# Designing a minibinder against a DUF7455 domain

The target is a DUF7455 domain-containing protein from Actinomycetes: MNATATRELTTADRCDKCGAQAYIRATLASGGQLLFCAHHARAVEESLRPQTSEWLDESDQLTVNA

The starting minibinder has 92 residues: SPSYSPTLKMVPLLDGTAFVSGYYYDSEEDYENGKAYNFEGHENGIMPFKEAIKAIKKILKKAKKRASKKMYKELKKMAKKALKELEKLLNQ

In silico complex, binder last:
Amino acid sequence: MNATATRELTTADRCDKCGAQAYIRATLASGGQLLFCAHHARAVEESLRPQTSEWLDESDQLTVNA
Amino acid sequence: SPSYSPTLKMVPLLDGTAFVSGYYYDSEEDYENGKAYNFEGHENGIMPFKEAIKAIKKILKKAKKRASKKMYKELKKMAKKALKELEKLLNQ
């Protein structure tokens, strides 16, 4: 399933916490960027997301049960 | 152009805390499979600047004892930059 999906993140993008494939990119107001796998993104989202200017989440494409 | 390299990241946040994380690989096979050794618990995550300094120093201490010489050398370079920045932030 990928007929209309366009991703910014690729398999070369790795989670900053564990090195697995990243599906989330957090952009801080300072311009700094952090990458997360779905697991670690969930672990930090509550504390980190309010401090971001962008929270790109591409993980929903991988968990759809249609 | 080695086939694998470690990561140590310190990113300051707006509230006097920083995101800190470090990981390295035990082998090229582990790198290709995305199987990093990371520092769990208190050494990584979001923490105040003073705790971030302690966490980075602890990462280096553990890496010196466990990681390959190559991985430790690269982590040390990254850590020196991060520690310099944190000291500056604490003194502003």

The target's site combines a loop, Arg14 to Ala20, with a hydrophobic patch formed by strand residues Leu28, Leu34 and Phe36 and helix residue Leu48, next to Gln51. The binder meets it mainly through β-strands.

Binding has not been measured, and all structures and outcomes here are computed predictions. Each design mutates the running best, initially the starting binder.

## The strands facing the site

Design 1 combines p.Phe19Trp, p.Ser21Tyr and p.Tyr23Val in strand 2 and ranks worse. Originally, binder Phe19 lies against target Leu34 and Phe36, while binder Ser21 and Tyr23 hydrogen-bond to the target loop's backbone. The variant cannot be placed reliably; the larger rings may crowd the interface.

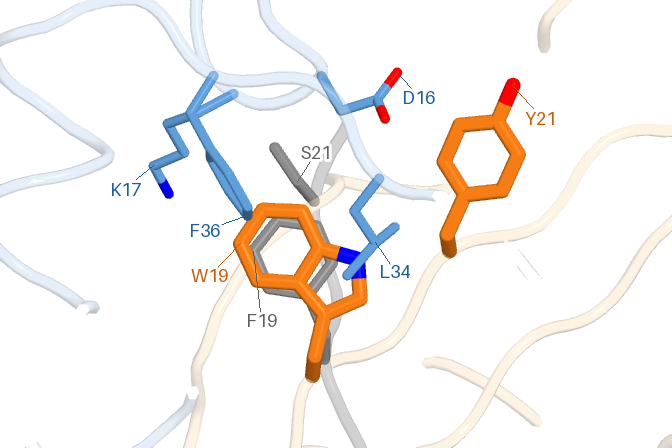
Mutations p.Phe19Trp and p.Ser21Tyr near target Asp16, Leu34 and Phe36, with old side chains gray, new ones orange and target residues blue. In every panel, a dashed line is a polar contact in that particular model; the text follows the consensus of the predictions, so the two can differ.

Design 2, with p.Lys9Tyr, p.Asp15Ser and p.Tyr23Phe, is predicted to impair binding severely. Lys9, in binder strand 1, normally forms a salt bridge with target Asp16, whereas the binder's loop residue Asp15 only grazes the target. No dependable arrangement emerges, and losing that charge pair is one plausible cause.

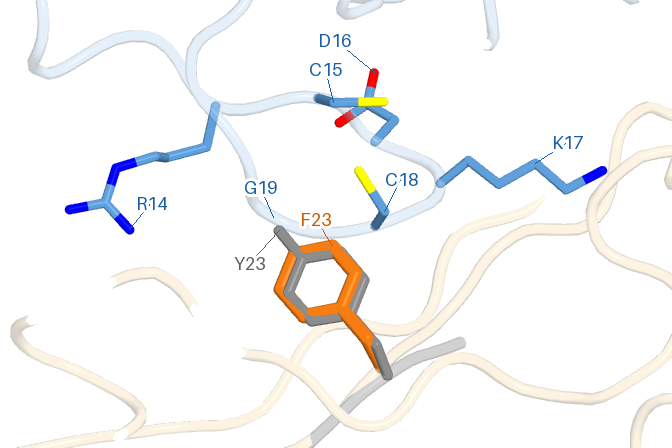
Mutation p.Tyr23Phe overlaid on the earlier pose, beside target Arg14 to Gly19.

Design 3 carries p.Val11Asp, p.Leu13Thr and p.Gly34Gln and ranks about the same, so it is not kept. In strand 1, binder position 11 loses target Leu28, and position 13 loses target Leu48 and Gln51. The new loop glutamine may compensate by reaching target Arg14 and Ala20 and hydrogen-bonding to the backbone of target Gln21.

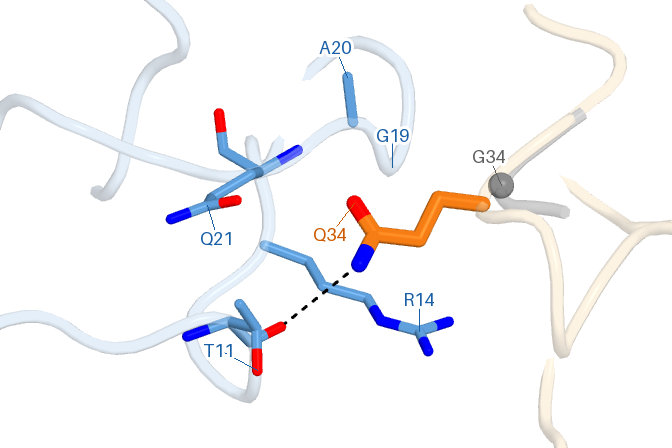
Mutation p.Gly34Gln with target Arg14, Ala20 and Gln21.

## Strand 1 and the hydrophobic patch

With p.Leu13Ser, p.Ala36Leu and p.Asn44Val, design 4 comes out behind in the prediction. Its placement is uncertain. Serine offers little nonpolar surface to target Leu28 and Leu48, but the two loop mutations, near target Cys18 and Lys17, could also be responsible.

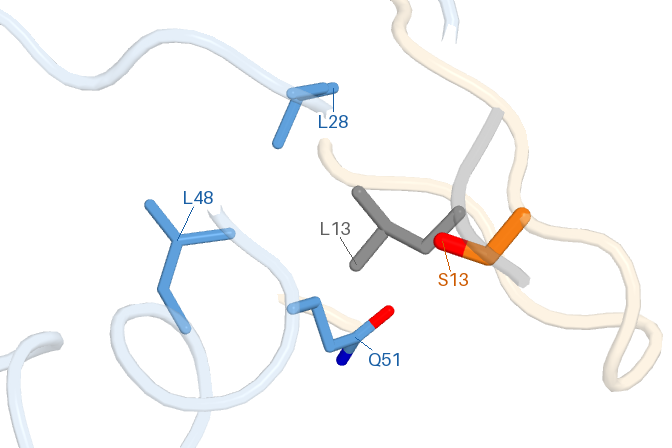
Mutation p.Leu13Ser overlaid on the earlier pose, with target Leu28, Leu48 and Gln51.

Design 5 makes p.Leu13Thr alone and is predicted to improve binding, becoming the running best. Threonine gives up target Leu28 and Leu48 but keeps Gln51, against which binder Leu14 now also rests. These contacts do not readily explain the gain, although threonine's preference for β-strands might contribute.

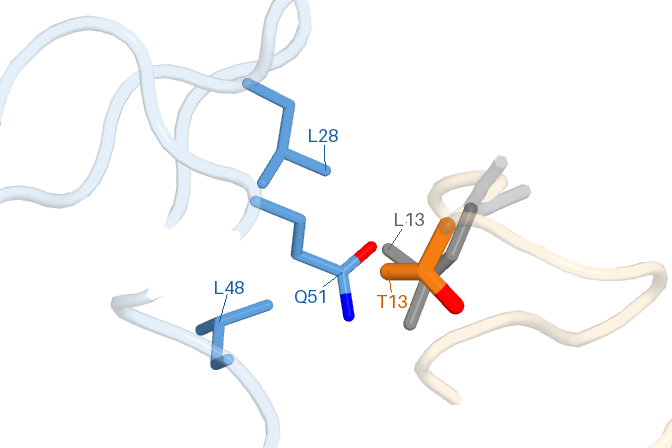
Mutation p.Leu13Thr with target Leu28, Leu48 and Gln51.

## Around target Lys17

Design 6 adds p.Leu14Lys, p.Tyr23Phe and p.Gly45Tyr, ranks better and is carried forward. Binder Lys14 keeps the hydrogen bond to target Gln51, which uses the binder's backbone and so needs no particular side chain. Lacking a hydroxyl, binder Phe23 loses the bond to target Cys15 but still covers Asp16 and Gly19. From strand 3, binder Tyr45 reaches target Lys17 and Val44 and hydrogen-bonds to target His40. No single mutation can be credited.

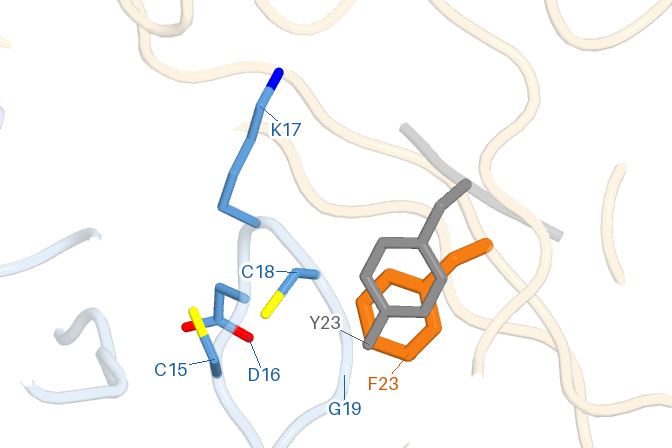
Mutation p.Tyr23Phe beside target Cys15 to Gly19.

Design 7 pairs two reversions, p.Thr13Leu and p.Tyr45Gly, with p.Glu32Asp and is expected to be a stronger binder, making it the running best. Binder Leu13 regains target Leu28 and Leu48, while helix position 32 still only brushes target Arg14. The tyrosine's contacts vanish, but target Lys17 now meets binder Phe19 and hydrogen-bonds to the backbone of binder Glu40 and His42. Removing the ring may let that lysine settle against the binder's loop.

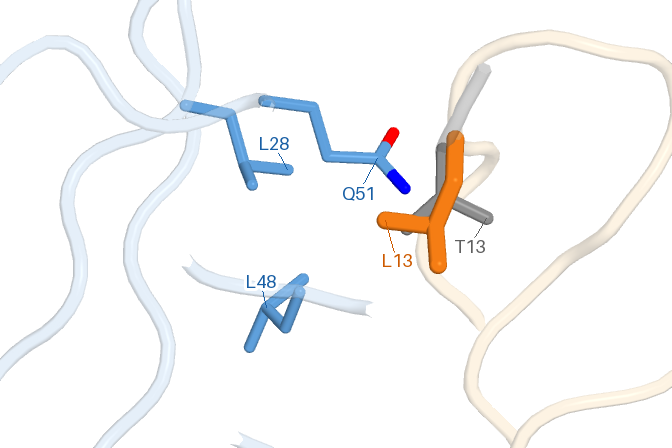
Mutation p.Thr13Leu with target Leu28, Leu48 and Gln51.

In design 8, p.Ser1Asn, p.Glu40Gly and p.Glu43Asp are predicted to diminish binding sharply. Of these binder loop residues, only Glu40 engages the target closely. Its salt bridge and backbone hydrogen bond to target Lys17 disappear, as does the bond from binder His42. A new bond from binder Asn44 apparently cannot compensate.

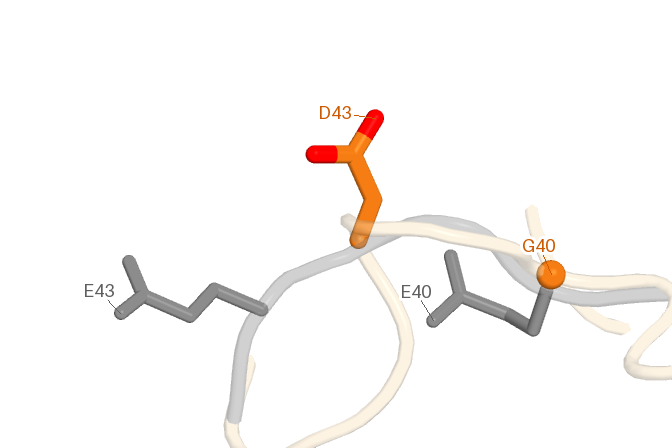
Mutations p.Glu43Asp and p.Glu40Gly, with the old binder overlaid on the new pose.

## Across the binder's sheet

Design 9 introduces p.Val11Ile, p.Leu13Gln and p.Asn38Leu and ranks far worse. Binder Ile11 gains target Gly32, and binder Leu38 gains target Lys17. However, the polar Gln13 largely leaves the target's leucines, and binder Lys14 loses its bond to target Gln51, suggesting that strand 1 sits less well.

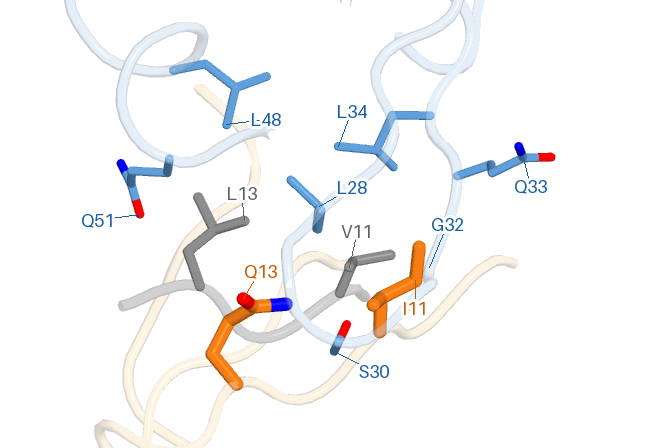
Mutations p.Val11Ile and p.Leu13Gln with target Leu28, Leu34, Leu48 and Gln51.

A much weaker binder is expected from design 10, with p.Lys9Arg, p.Phe23Pro and p.Glu43Thr. No reliable complex emerges. Arginine preserves the charge facing target Asp16, so proline is the likelier cause: it removes the ring covering the target loop and lacks the backbone NH used in strand pairing.

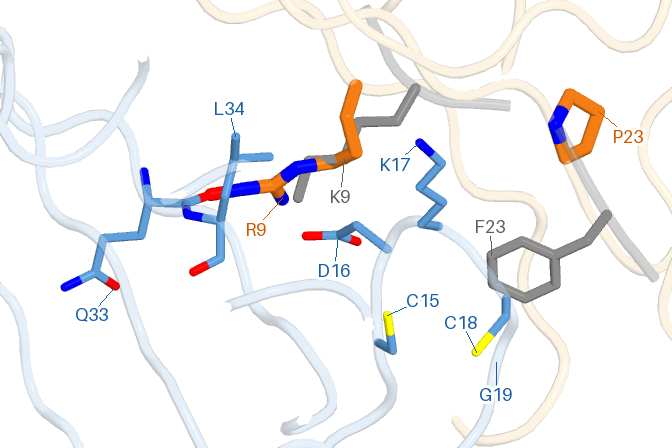
Mutations p.Lys9Arg and p.Phe23Pro with target Cys15 to Gly19, Gln33 and Leu34.

Design 11 contains only p.Gly22Ala and comes out far behind in the prediction. This strand 2 position has no lasting target contact before or after. Yet binder Phe19 and Ser21 lose their packing against target Lys17, as does binder Tyr31 against target Arg14. The added methyl may disturb the binder's own fold.

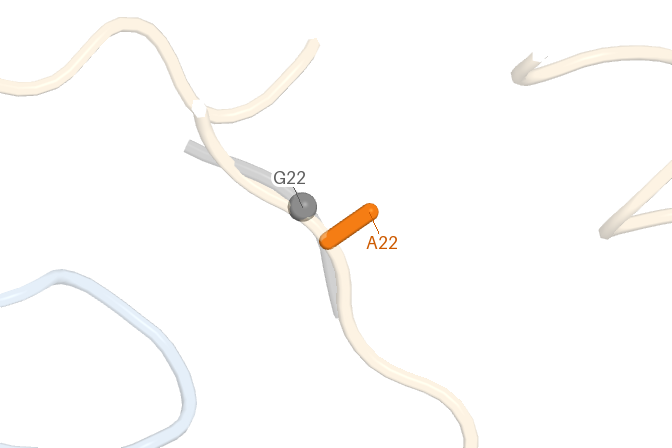
Mutation p.Gly22Ala, with no target residue close enough to show.

Design 12, combining p.Phe19Leu, p.Tyr31Asp and p.Glu40Gly, is predicted to impair binding greatly. Beforehand, binder Phe19 spans the target's loop and hydrophobic patch, Tyr31 in binder helix 1 holds target Arg14, and binder Glu40 pairs with target Lys17. With two rings and a salt bridge removed together, the binder has no convincing placement.

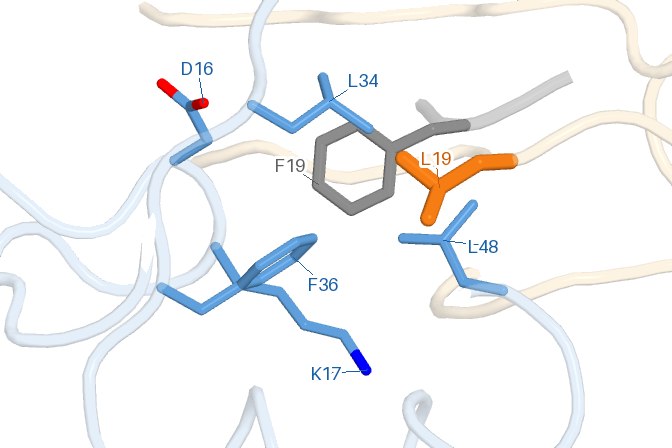
Mutation p.Phe19Leu with target Asp16, Lys17, Leu34 and Phe36.

## Loops and the interface rim

Design 13 brings together p.Asn38Tyr, p.Glu40Gly and p.Asn44Glu and ranks worse. Binder Tyr38 hydrogen-bonds to the backbone of target Lys17, but binder positions 40 and 42 release that lysine. Binder Glu44 leaves target Ala43 and Val44 and only skims the lysine, so the relocated charge does not seem to replace the salt bridge.

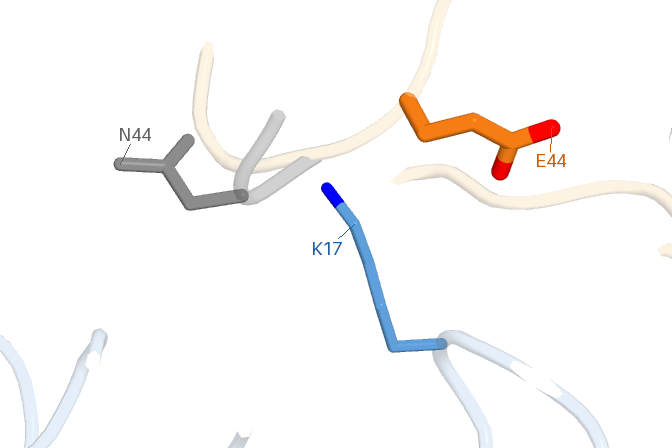
Mutation p.Asn44Glu near target Lys17, with the old binder overlaid on the new pose.

For design 14, p.Phe23His, p.Tyr25Thr and p.His42Pro are predicted to diminish binding substantially. The more polar binder His23 scarcely meets the target loop, Thr25 loses the tyrosine's hydrogen bond to target Gly19, and Pro42 loses the backbone bond to target Lys17. Binder Tyr31 also releases target Arg14, suggesting that the whole grip on this loop loosens.

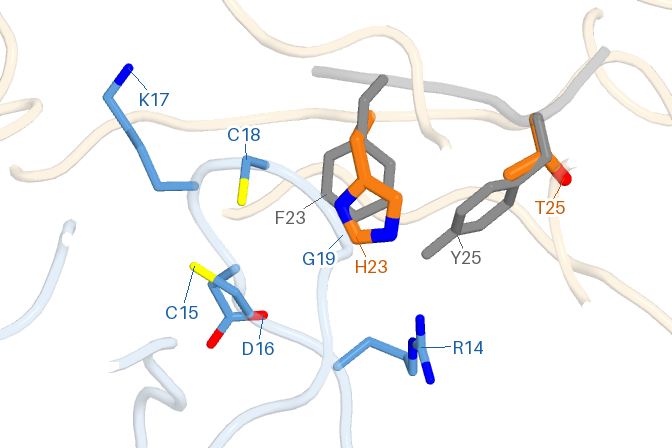
Mutations p.Phe23His and p.Tyr25Thr beside target Arg14 to Gly19.

Design 15, p.Gly41Asp, comes out roughly level in the prediction and is not kept. Neither residue at this loop position engages the target steadily, which may explain the tolerance.

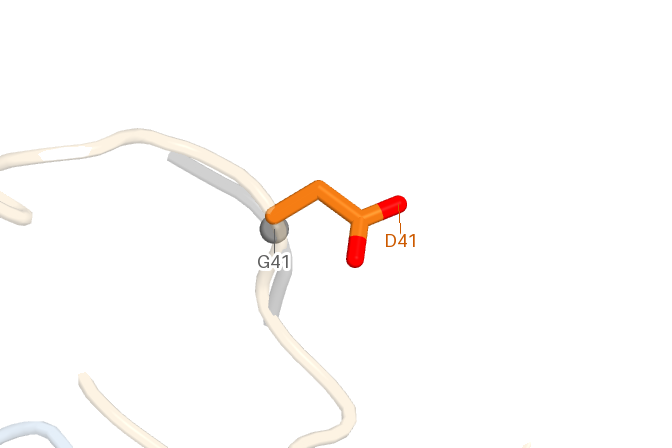
Mutation p.Gly41Asp, with no target residue close enough to show.

Design 16, p.Thr17Lys, is predicted to boost binding and becomes the running best. This strand 2 position makes no persistent target contact in either form, so the effect appears indirect. Binder Val11 gains target Gly32 and the backbone of binder Asn44 bonds to target Lys17, while binder Ser21 and Phe23 lose contact with that lysine. These shifts leave the cause unclear.

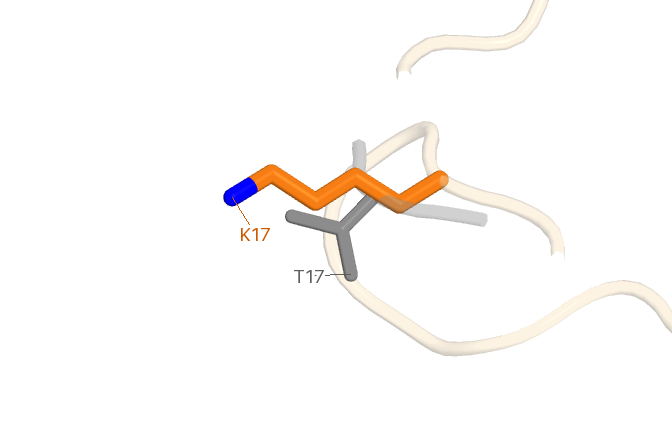
Mutation p.Thr17Lys, with no target residue close enough to show.

## The whole interface

Design 16 is the overall best and ranks far better than the start, retaining p.Leu14Lys, p.Thr17Lys, p.Tyr23Phe and p.Glu32Asp.

Its sequence is: SPSYSPTLKMVPLKDGKAFVSGFYYDSEEDYDNGKAYNFEGHENGIMPFKEAIKAIKKILKKAKKRASKKMYKELKKMAKKALKELEKLLNQ

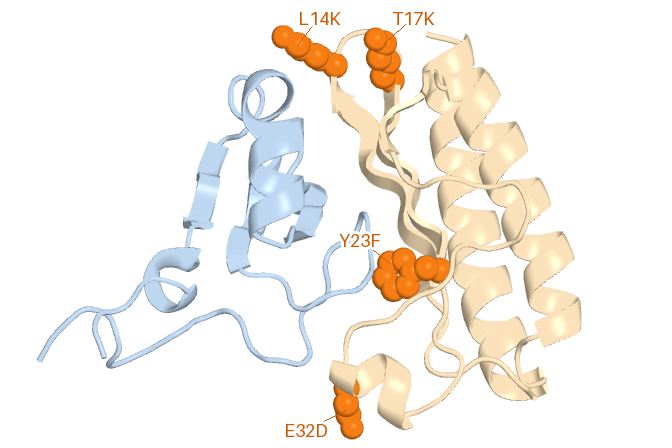
The final complex, with the target pale blue, the binder pale orange and side chains that differ from the start as orange spheres.

The predictions favor a binder that covers the hydrophobic patch while gripping the target loop. Nonpolar Val11, Leu13 and Phe19 of the binder serve the patch, although threonine also suits position 13 in an earlier background. Binder Lys9 supplies a positive charge for target Asp16, and the backbone at position 14 bonds to target Gln51. Along the target loop, the favored binder has a small hydrogen-bonding Ser21 and aromatic rings at positions 23, 25 and 31, with Asn44 holding target Lys17.

The predictions disfavor replacing binder Gly22 with even alanine. Less certainly, because these mutations occur only in combinations, they also disfavor removing Glu40, placing serine or glutamine at position 13, and introducing proline at position 23 or 42.